The surface covered by the binder was a mostly helical patch, drawn from two separate stretches of the chain, on a RinA family phage transcriptional regulator from Enterococcus. The binder was an 82-residue minibinder. All complex structures and all effects on binding described here were computed, not measured.

Target sequence: MKKGTFKMLEGLIEDYPTMERYIKRVELEIEYPWQQSDDNVGGSRSTSATSATERAGLKLATDKHLRLLRERKKALDKTVQSAKPETIKIIRLWYWTKPRTKTWDGIAEEVGYSKRMCHLLRNEFIESLGKELGEIN

Starting binder sequence: SEKEALAIIKETRVYVAAAKQTLKDKDYDLTEANLDTVSALLDDLKKTVGKNKEIADTFLRLIDANSFLRQELKIARWEAAQ

Predicted starting complex, target first:
Amino acid sequence: MKKGTFKMLEGLIEDYPTMERYIKRVELEIEYPWQQSDDNVGGSRSTSATSATERAGLKLATDKHLRLLRERKKALDKTVQSAKPETIKIIRLWYWTKPRTKTWDGIAEEVGYSKRMCHLLRNEFIESLGKELGEIN
Amino acid sequence: SEKEALAIIKETRVYVAAAKQTLKDKDYDLTEANLDTVSALLDDLKKTVGKNKEIADTFLRLIDANSFLRQELKIARWEAAQ
């Protein structure tokens, strides 16, 4: 797996706990436009439009963005649903616990596996996500 | 309307609180049922949010609470099955 692909997939995993909220925020902004706040996951997006043509272009871009978010969320949902329980615990401790409180040694101790097995399970989860998204074979 | 949205928010908070309690009590089937009710109420709330920013922000916080509790439930069920 390319290093850039691995880093991108890690980013999606880190974003997963807030993806539903962010998707719902984007959906609300389509239906009830108002100024975007700075607390959006993945940065703010202006919805200002000065003409019908500019508003149509912004709507098309927003619709494409929303489809991408939904595809990514769906792939993550499937990957989480298919994962072993011990894998989910590893992912939670490393990616979904902010701030991170455990080293890989600490994670290994908590889940009852070697550090090497923990890295293997994490890498298998990332690979499964990559396959689900069509980013890898 | 705002009044309808506020009523849905009030009901949603009841079921969020119930889900937290049933998760604490380790009744995972009832926790899931409570969260399914939260999801249905949030679908209804989304339709009534309107232009009110405080209602929209509350809706988004309840979306986060539902998502968080569903992840906690999955982990708790997995741990109980060990």

Each mutant was built on the baseline, meaning the best design up to that point, and compared with it. The first baseline was the starting binder, which could not be placed on the target with confidence.

## Mutant 1: Leu60Trp

With Leu60Trp, in the binder's third helix, the predicted grip on the target loosened. The replacement put a large aromatic ring where a branched aliphatic side chain had been, but neither version docked reliably enough for contacts to explain the loss.

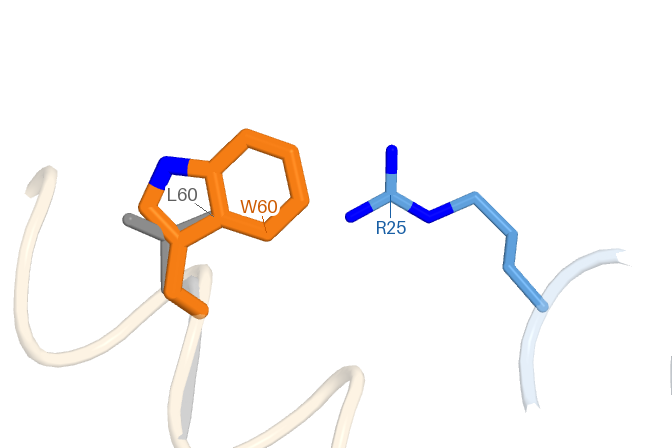
Leu60Trp near target Arg25, with the old binder overlaid on the new pose, the old side chain in gray, the new one in orange and target residues in blue. Only one of the repeated predictions is pictured each time, with dashes for its possible hydrogen bonds; a bond that most other predictions lack is treated as absent in the text.

## Mutant 2: Asp57Ser and Asp64Phe

The modelled interaction of the Asp57Ser and Asp64Phe mutant lost strength against the baseline. Helix 3 gave up two negative charges for a small hydroxyl group and a hydrophobic ring. The binding mode stayed uncertain, and neither replacement could be blamed individually.

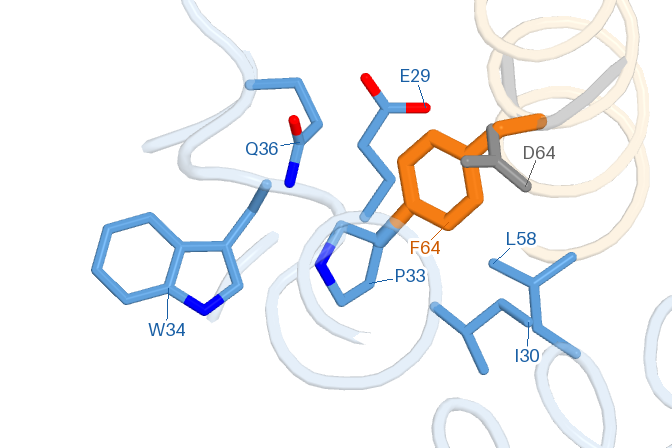
Asp64Phe with target Glu29, Ile30, Pro33, Trp34, Gln36 and Leu58, the old binder overlaid on the new pose.

## Mutant 3: Trp78Lys

In silico, the affinity of the Trp78Lys mutant declined relative to the baseline. A flexible, positively charged side chain replaced the indole near the end of helix 3. Without a dependable placement before or after, the cause remained open.

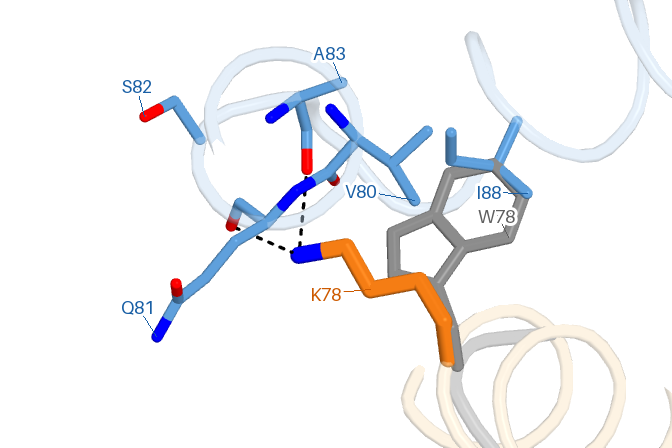
Trp78Lys with target Val80 to Ala83 and Ile88, the old binder overlaid on the new pose.

## Mutant 4: Gln71Asn and Glu79Leu

Once Gln71Asn and Glu79Leu were introduced, the design became a weaker binder in the prediction. One replacement shortened an amide side chain in helix 3, and the other exchanged an acid for a hydrophobic group. The complex was too uncertain to interpret.

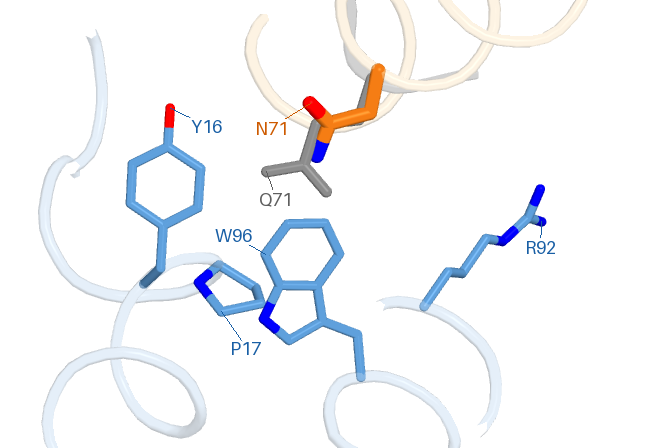
Gln71Asn with target Tyr16, Pro17, Arg92 and Trp96.

## Mutant 5: Lys74Arg

Lys74Arg was predicted to leave affinity about where the baseline had it. This mutant did take up a defined position, in which Arg74 of helix 3 hydrogen bonded to the backbone of target Val80, Gln81 and Ala83. A guanidinium group suits backbone carbonyls, but these bonds brought no clear advantage, and the replacement was not kept.

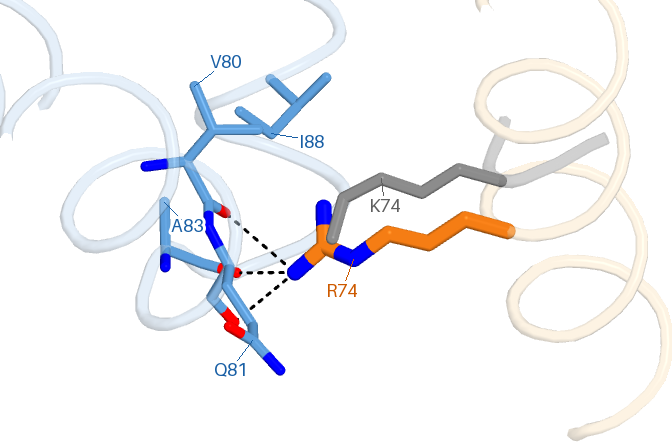
Lys74Arg with target Val80, Gln81, Ala83 and Ile88.

## Mutant 6: Trp78Leu

In the presence of Trp78Leu, computed binding appeared diminished. Leucine kept this helix 3 position hydrophobic while reducing its bulk, and there were no trustworthy contacts to account for the result.

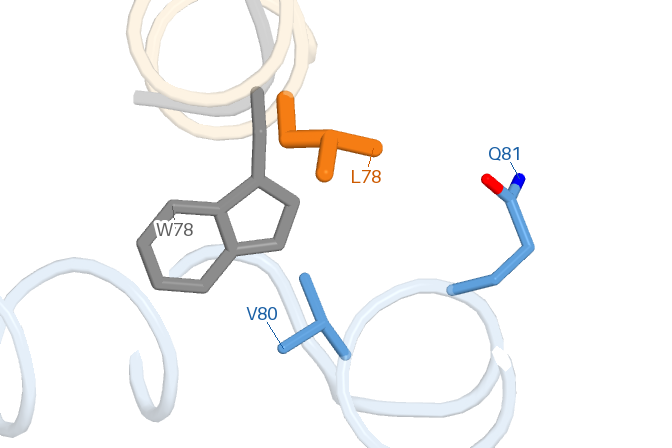
Trp78Leu with target Val80 and Gln81, the old binder overlaid on the new pose.

## Mutant 7: Leu60Phe

The Leu60Phe mutant had a looser predicted hold on the target than the baseline. Like tryptophan, phenylalanine fared worse than leucine here. That suggested a poor tolerance for rigid aromatic rings, although the docking was too doubtful to show why.

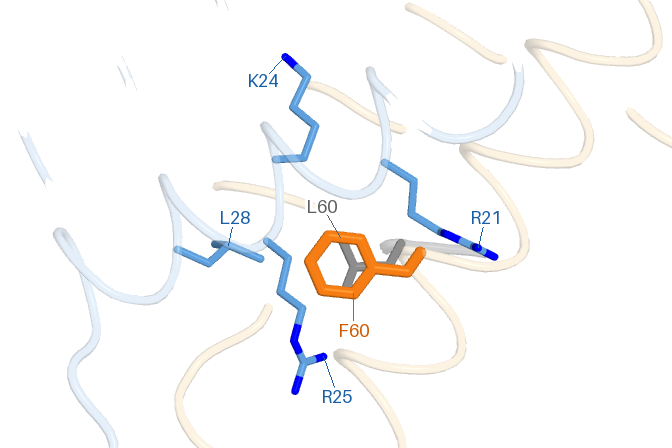
Leu60Phe with target Arg21, Lys24, Arg25 and Leu28.

## Mutant 8: Leu60Gln and Trp78Met

With Leu60Gln and Trp78Met together, the computed interaction fell below the strength of the baseline. Binder position 60 became polar, and position 78 became slimmer and more flexible. No settled binding mode emerged, and the two effects could not be separated.

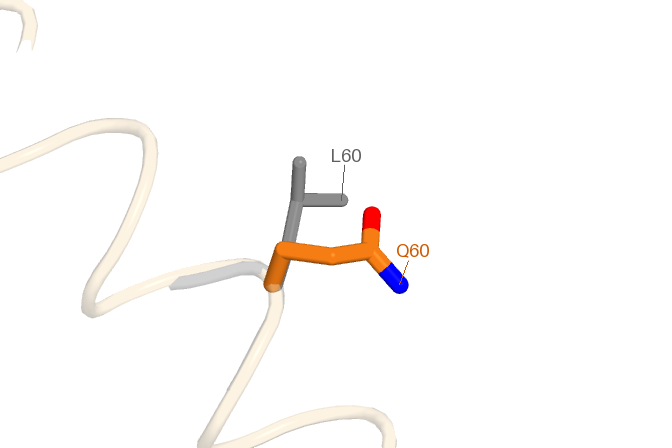
Leu60Gln, with the old binder overlaid on the new pose and no target residue near enough to draw.

## Mutant 9: Lys46Arg and Leu60Trp

For Lys46Arg combined with Leu60Trp, modelled affinity dropped relative to the baseline. Arginine preserved the positive charge at position 46 in helix 2, and the placement remained unresolved. Leu60Trp had already been unfavorable alone, so the result said little about the arginine.

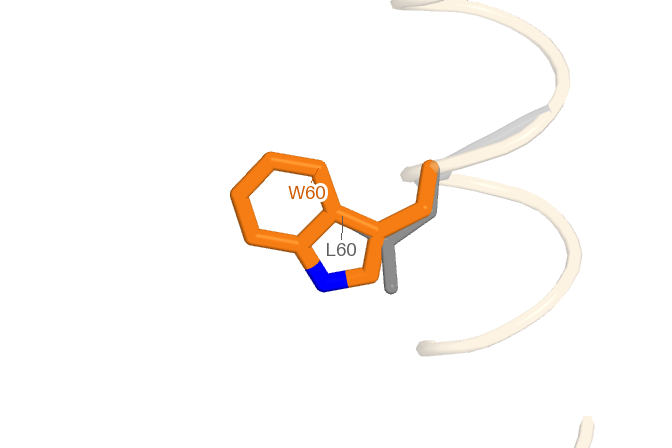
Leu60Trp, with the old binder overlaid on the new pose and no target residue within drawing range.

## Mutant 10: Lys46Gln

Once Lys46Gln was in place, the design became a far tighter predicted binder. It now docked in a defined way, with Gln46 of helix 2 hydrogen bonding to target Lys24 and Glu27. A neutral amide can both accept and donate hydrogen bonds, which probably suited this pair of opposite charges, whereas the old lysine may have been repelled by Lys24. This mutant became the baseline.

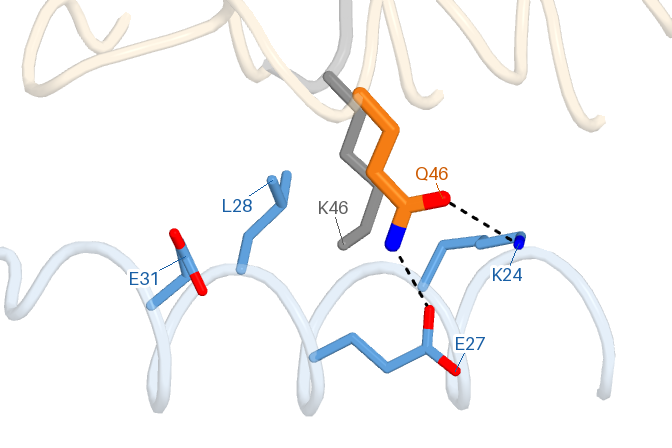
Lys46Gln with target Lys24, Glu27, Leu28 and Glu31.

## Mutant 11: Ile63Arg

Ile63Arg, compared with the new baseline, was predicted to reduce affinity sharply. Ile63 in helix 3 had rested against target Glu20, Arg21 and Lys24, whose side chains offer aliphatic surface beneath their charged tips. With arginine the defined docking was lost, plausibly because a long positive side chain crowded and repelled the basic residues there.

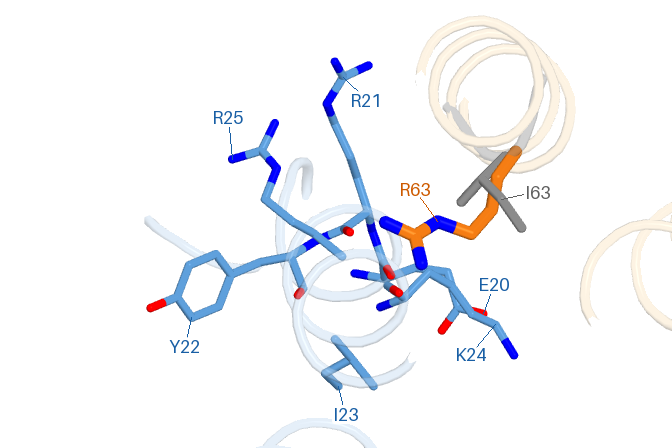
Ile63Arg with target Glu20 to Arg25, the mutant overlaid on the earlier design's pose.

## Mutant 12: Trp78Glu

With Trp78Glu present, modelled binding appeared essentially unaffected. Trp78 had lain against target Pro85 and Lys89, while glutamate only grazed Pro85. Elsewhere, binder Gly50 gained a backbone hydrogen bond to target Tyr32, and binder Ala56 lost its packing against target Trp34. The indole thus seemed dispensable in this background, but the baseline stayed as it was.

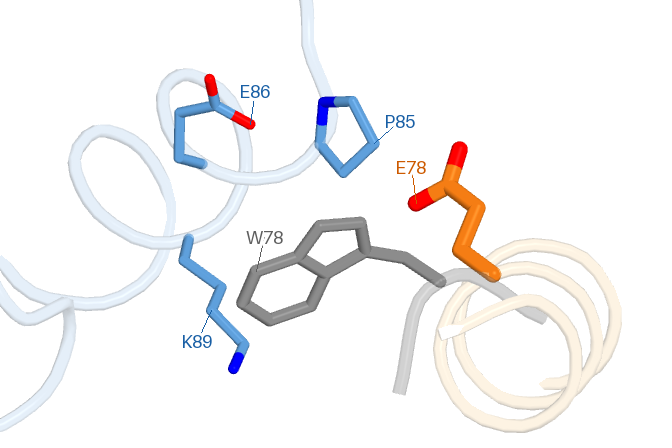
Trp78Glu with target Pro85, Glu86 and Lys89.

## Mutant 13: Ala56Tyr and Trp78Met

The predicted grip of the Ala56Tyr and Trp78Met mutant loosened greatly. In helix 3, Ala56 had sat against target Trp34, and Trp78 against Pro85 and Lys89; the mutant could no longer be placed reliably. Since position 78 had tolerated glutamate, crowding by the tyrosine was the likelier cause, though it was never tested alone.

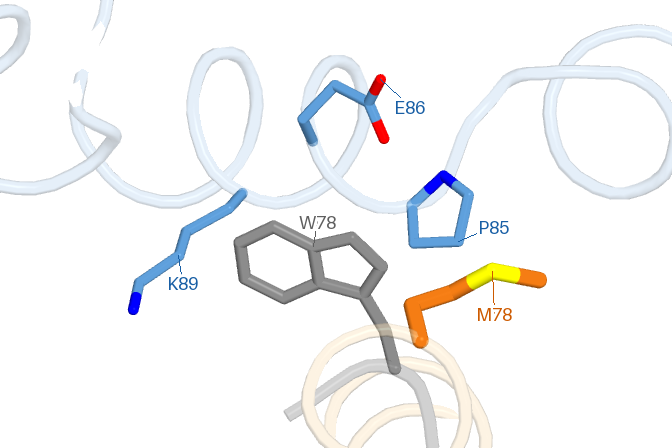
Trp78Met with target Pro85, Glu86 and Lys89, the mutant overlaid on the earlier design's pose.

## Mutant 14: Asn52Met

The modelled interaction of the Asn52Met mutant lost much of the baseline's strength. Asn52, in the loop between helices 2 and 3, had only brushed target Trp34, so its contacts did not explain why the binding mode became uncertain. Asparagine often stabilizes turns, and methionine may have disturbed the shape of the loop.

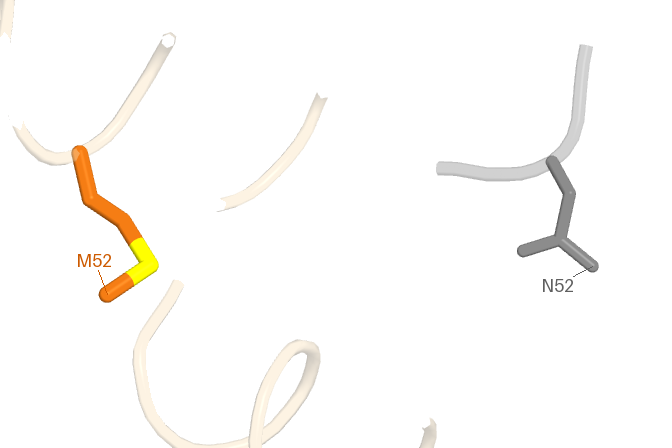
Asn52Met, with the mutant overlaid on the earlier design's pose and no target residue close enough to show.

## Mutant 15: Asp64Glu and Ile75Ser

With Asp64Glu and Ile75Ser, both in helix 3, affinity declined in silico. Glu64 retained the packing and salt bridge that aspartate had made with target Arg21, but Ser75 scarcely reached target Arg92, against which Ile75 had packed. Also lost were the backbone hydrogen bond from binder Lys47 to target Tyr32 and the packing of binder Lys53 against target Trp34. Reduced hydrophobic bulk at position 75 was a plausible cause, but the longer acid could have contributed.

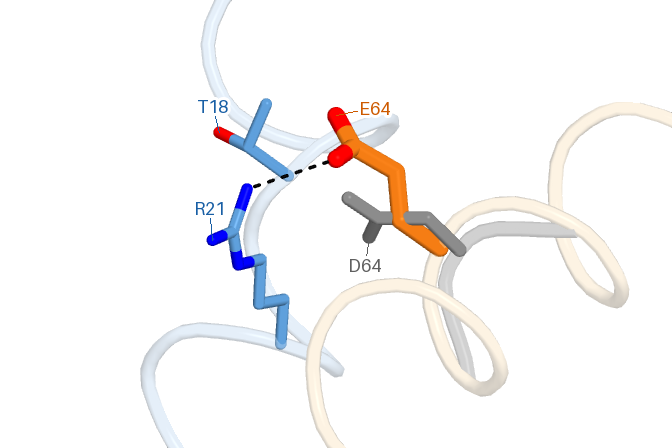
Asp64Glu with target Thr18 and Arg21.

## Mutant 16: Gln46Ala and Lys47Leu

After Gln46Ala and Lys47Leu were introduced into helix 2, the design was expected to bind far more weakly. Gln46 had hydrogen bonded to target Lys24 and Glu27, and Lys47 had made a backbone hydrogen bond to target Tyr32. The mutant had no dependable placement. Alanine cannot reproduce the amide's bonds, which fitted the earlier evidence for glutamine, although a cost from the leucine was not excluded.

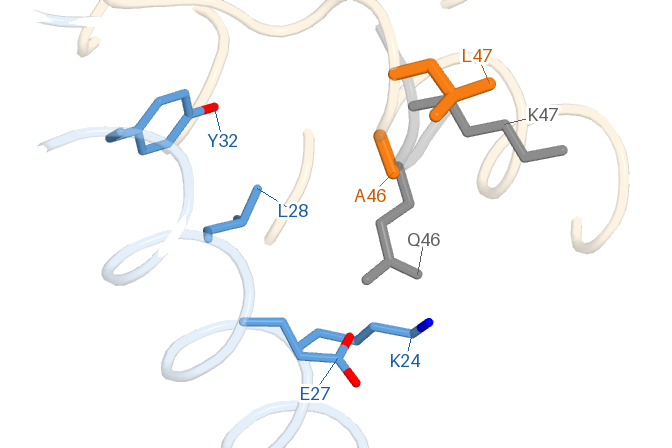
Gln46Ala and Lys47Leu with target Lys24, Glu27, Leu28 and Tyr32.

## Mutant 17: Leu60Gln

Leu60Gln was predicted to cut affinity steeply from the baseline. Leu60 had nestled among target Arg21, Lys24, Arg25 and Leu28, and with glutamine the complex became ill defined. A polar amide was probably a poor match for Leu28 and the aliphatic stems of the basic residues. Together with the aromatic mutants, this suggested that the site favored both the shape and the hydrophobicity of leucine.

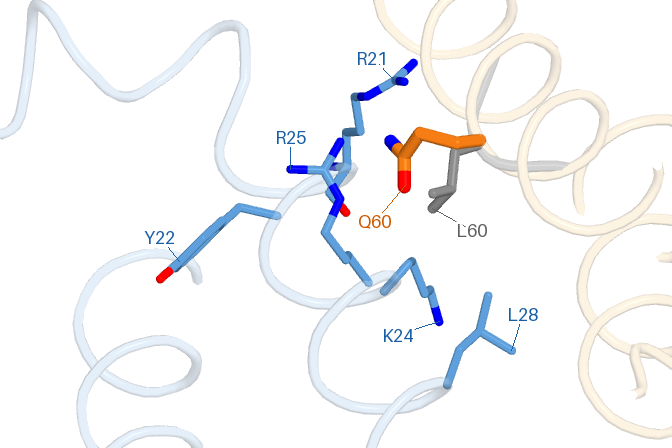
Leu60Gln with target Arg21, Tyr22, Lys24, Arg25 and Leu28, the mutant overlaid on the earlier design's pose.

## Mutant 18: Lys51Arg and Lys74Val

In the presence of Lys51Arg and Lys74Val, predicted binding appeared enhanced. In the binder's loop, Lys51 had skimmed target Pro33 and Trp34, and arginine added only a light touch on Tyr32. Lys74 had made marginal contact with target Val80 and Gln81, whereas valine made no consistent contact.

Binder Leu60 gained a backbone hydrogen bond to target Arg21 but stopped packing against Leu28, and binder Lys53 lost its packing against target Trp34. These shifts did not clearly explain the gain. Both replacements joined Gln46 in the baseline.

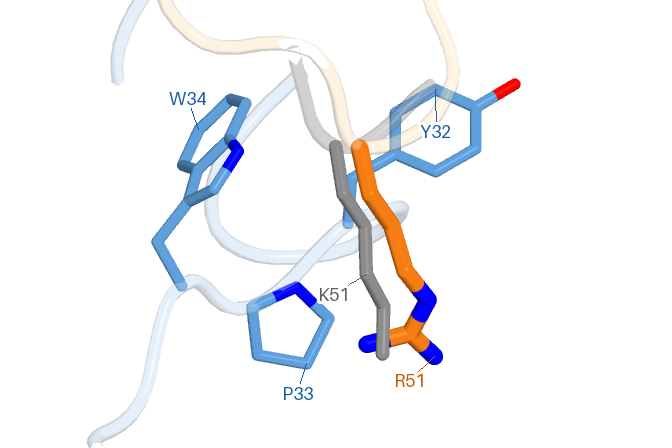
Lys51Arg with target Tyr32, Pro33 and Trp34.

## Mutant 19: Arg61Asp and Trp78Lys

With Arg61Asp and Trp78Lys, both in helix 3, the computed grip on the target tightened greatly. Arg61 had been in slight contact with target Arg21, and aspartate turned this meeting of like charges into a salt bridge. Trp78 had lain against target Pro85, Glu86, Lys89 and Val111. Lys78 instead hydrogen bonded to the backbone of Val80, Gln81 and Ala83 while packing against Gln81, Pro85 and Ile88. Its amine probably capped the carbonyls at the end of that target helix, the site reached by Arg74 in mutant 5.

Packing was also gained between binder Val49, Leu60 and Ile75 and target Tyr32, Leu28 and Ile88, respectively, while binder Glu79 lost a salt bridge to target Lys89. Neither replacement could take sole credit. Trp78Lys alone had been unfavorable in the starting binder, so any benefit from it apparently depended on the other replacements. Both were kept.

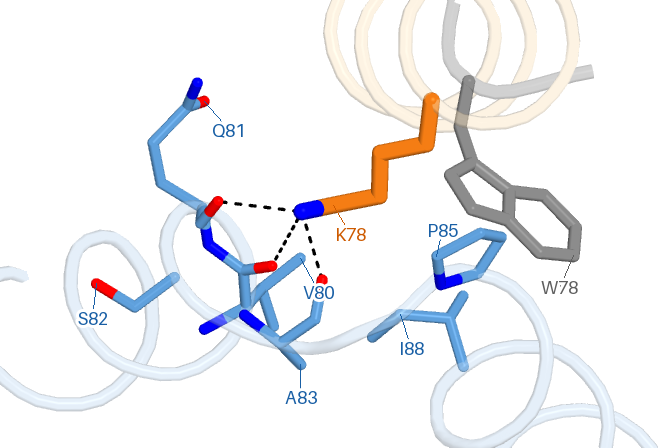
Trp78Lys with target Val80 to Ala83, Pro85 and Ile88, the old binder overlaid on the new pose.

## The best design

Mutant 19 was the best design overall, carrying Lys46Gln, Lys51Arg, Arg61Asp, Lys74Val and Trp78Lys. Its interface was modelled with confidence, and its predicted binding was far better than that of the starting binder.

Final binder sequence: SEKEALAIIKETRVYVAAAKQTLKDKDYDLTEANLDTVSALLDDLQKTVGRNKEIADTFLDLIDANSFLRQELVIARKEAAQ

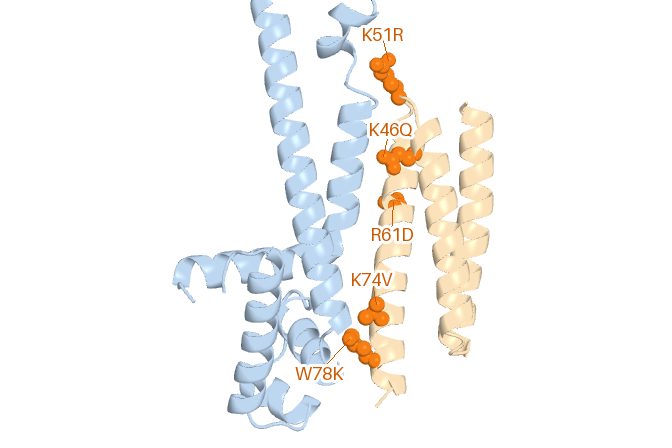
The whole final complex, with the target in pale blue, the binder in pale orange and the side chains that differ from the start as orange spheres.

## What the target wanted from a binder

Along the target helix spanning Glu20 to Glu31, the predictions favored aliphatic packing bordered by matching polar groups. Binder position 46 did best with a neutral amide, which in the final design hydrogen bonded to target Lys24, Glu27 and Glu31. Binder Leu60 and Ile63, joined by Phe59, supplied the hydrophobic contact, and acids at positions 61 and 64 paired with target Arg21. Nearby, binder Lys47 and Gly50 made backbone hydrogen bonds to target Tyr32, and Val49 packed against it.

On the other part of the surface, the favored design directed Lys78 at the backbone of target Val80, Gln81 and Ala83, though that lysine succeeded only alongside the other replacements. Binder Gln71, Ile75 and Gln82 rested against target Trp96, Ile88 and Pro85, respectively.

The predictions argued against aromatic residues or glutamine at binder position 60, arginine at 63, lysine at 46 and methionine in place of Asn52. A bulky residue at 56, a small polar one at 75 and a positive charge at 61 also looked unfavorable, but that evidence came only from paired replacements.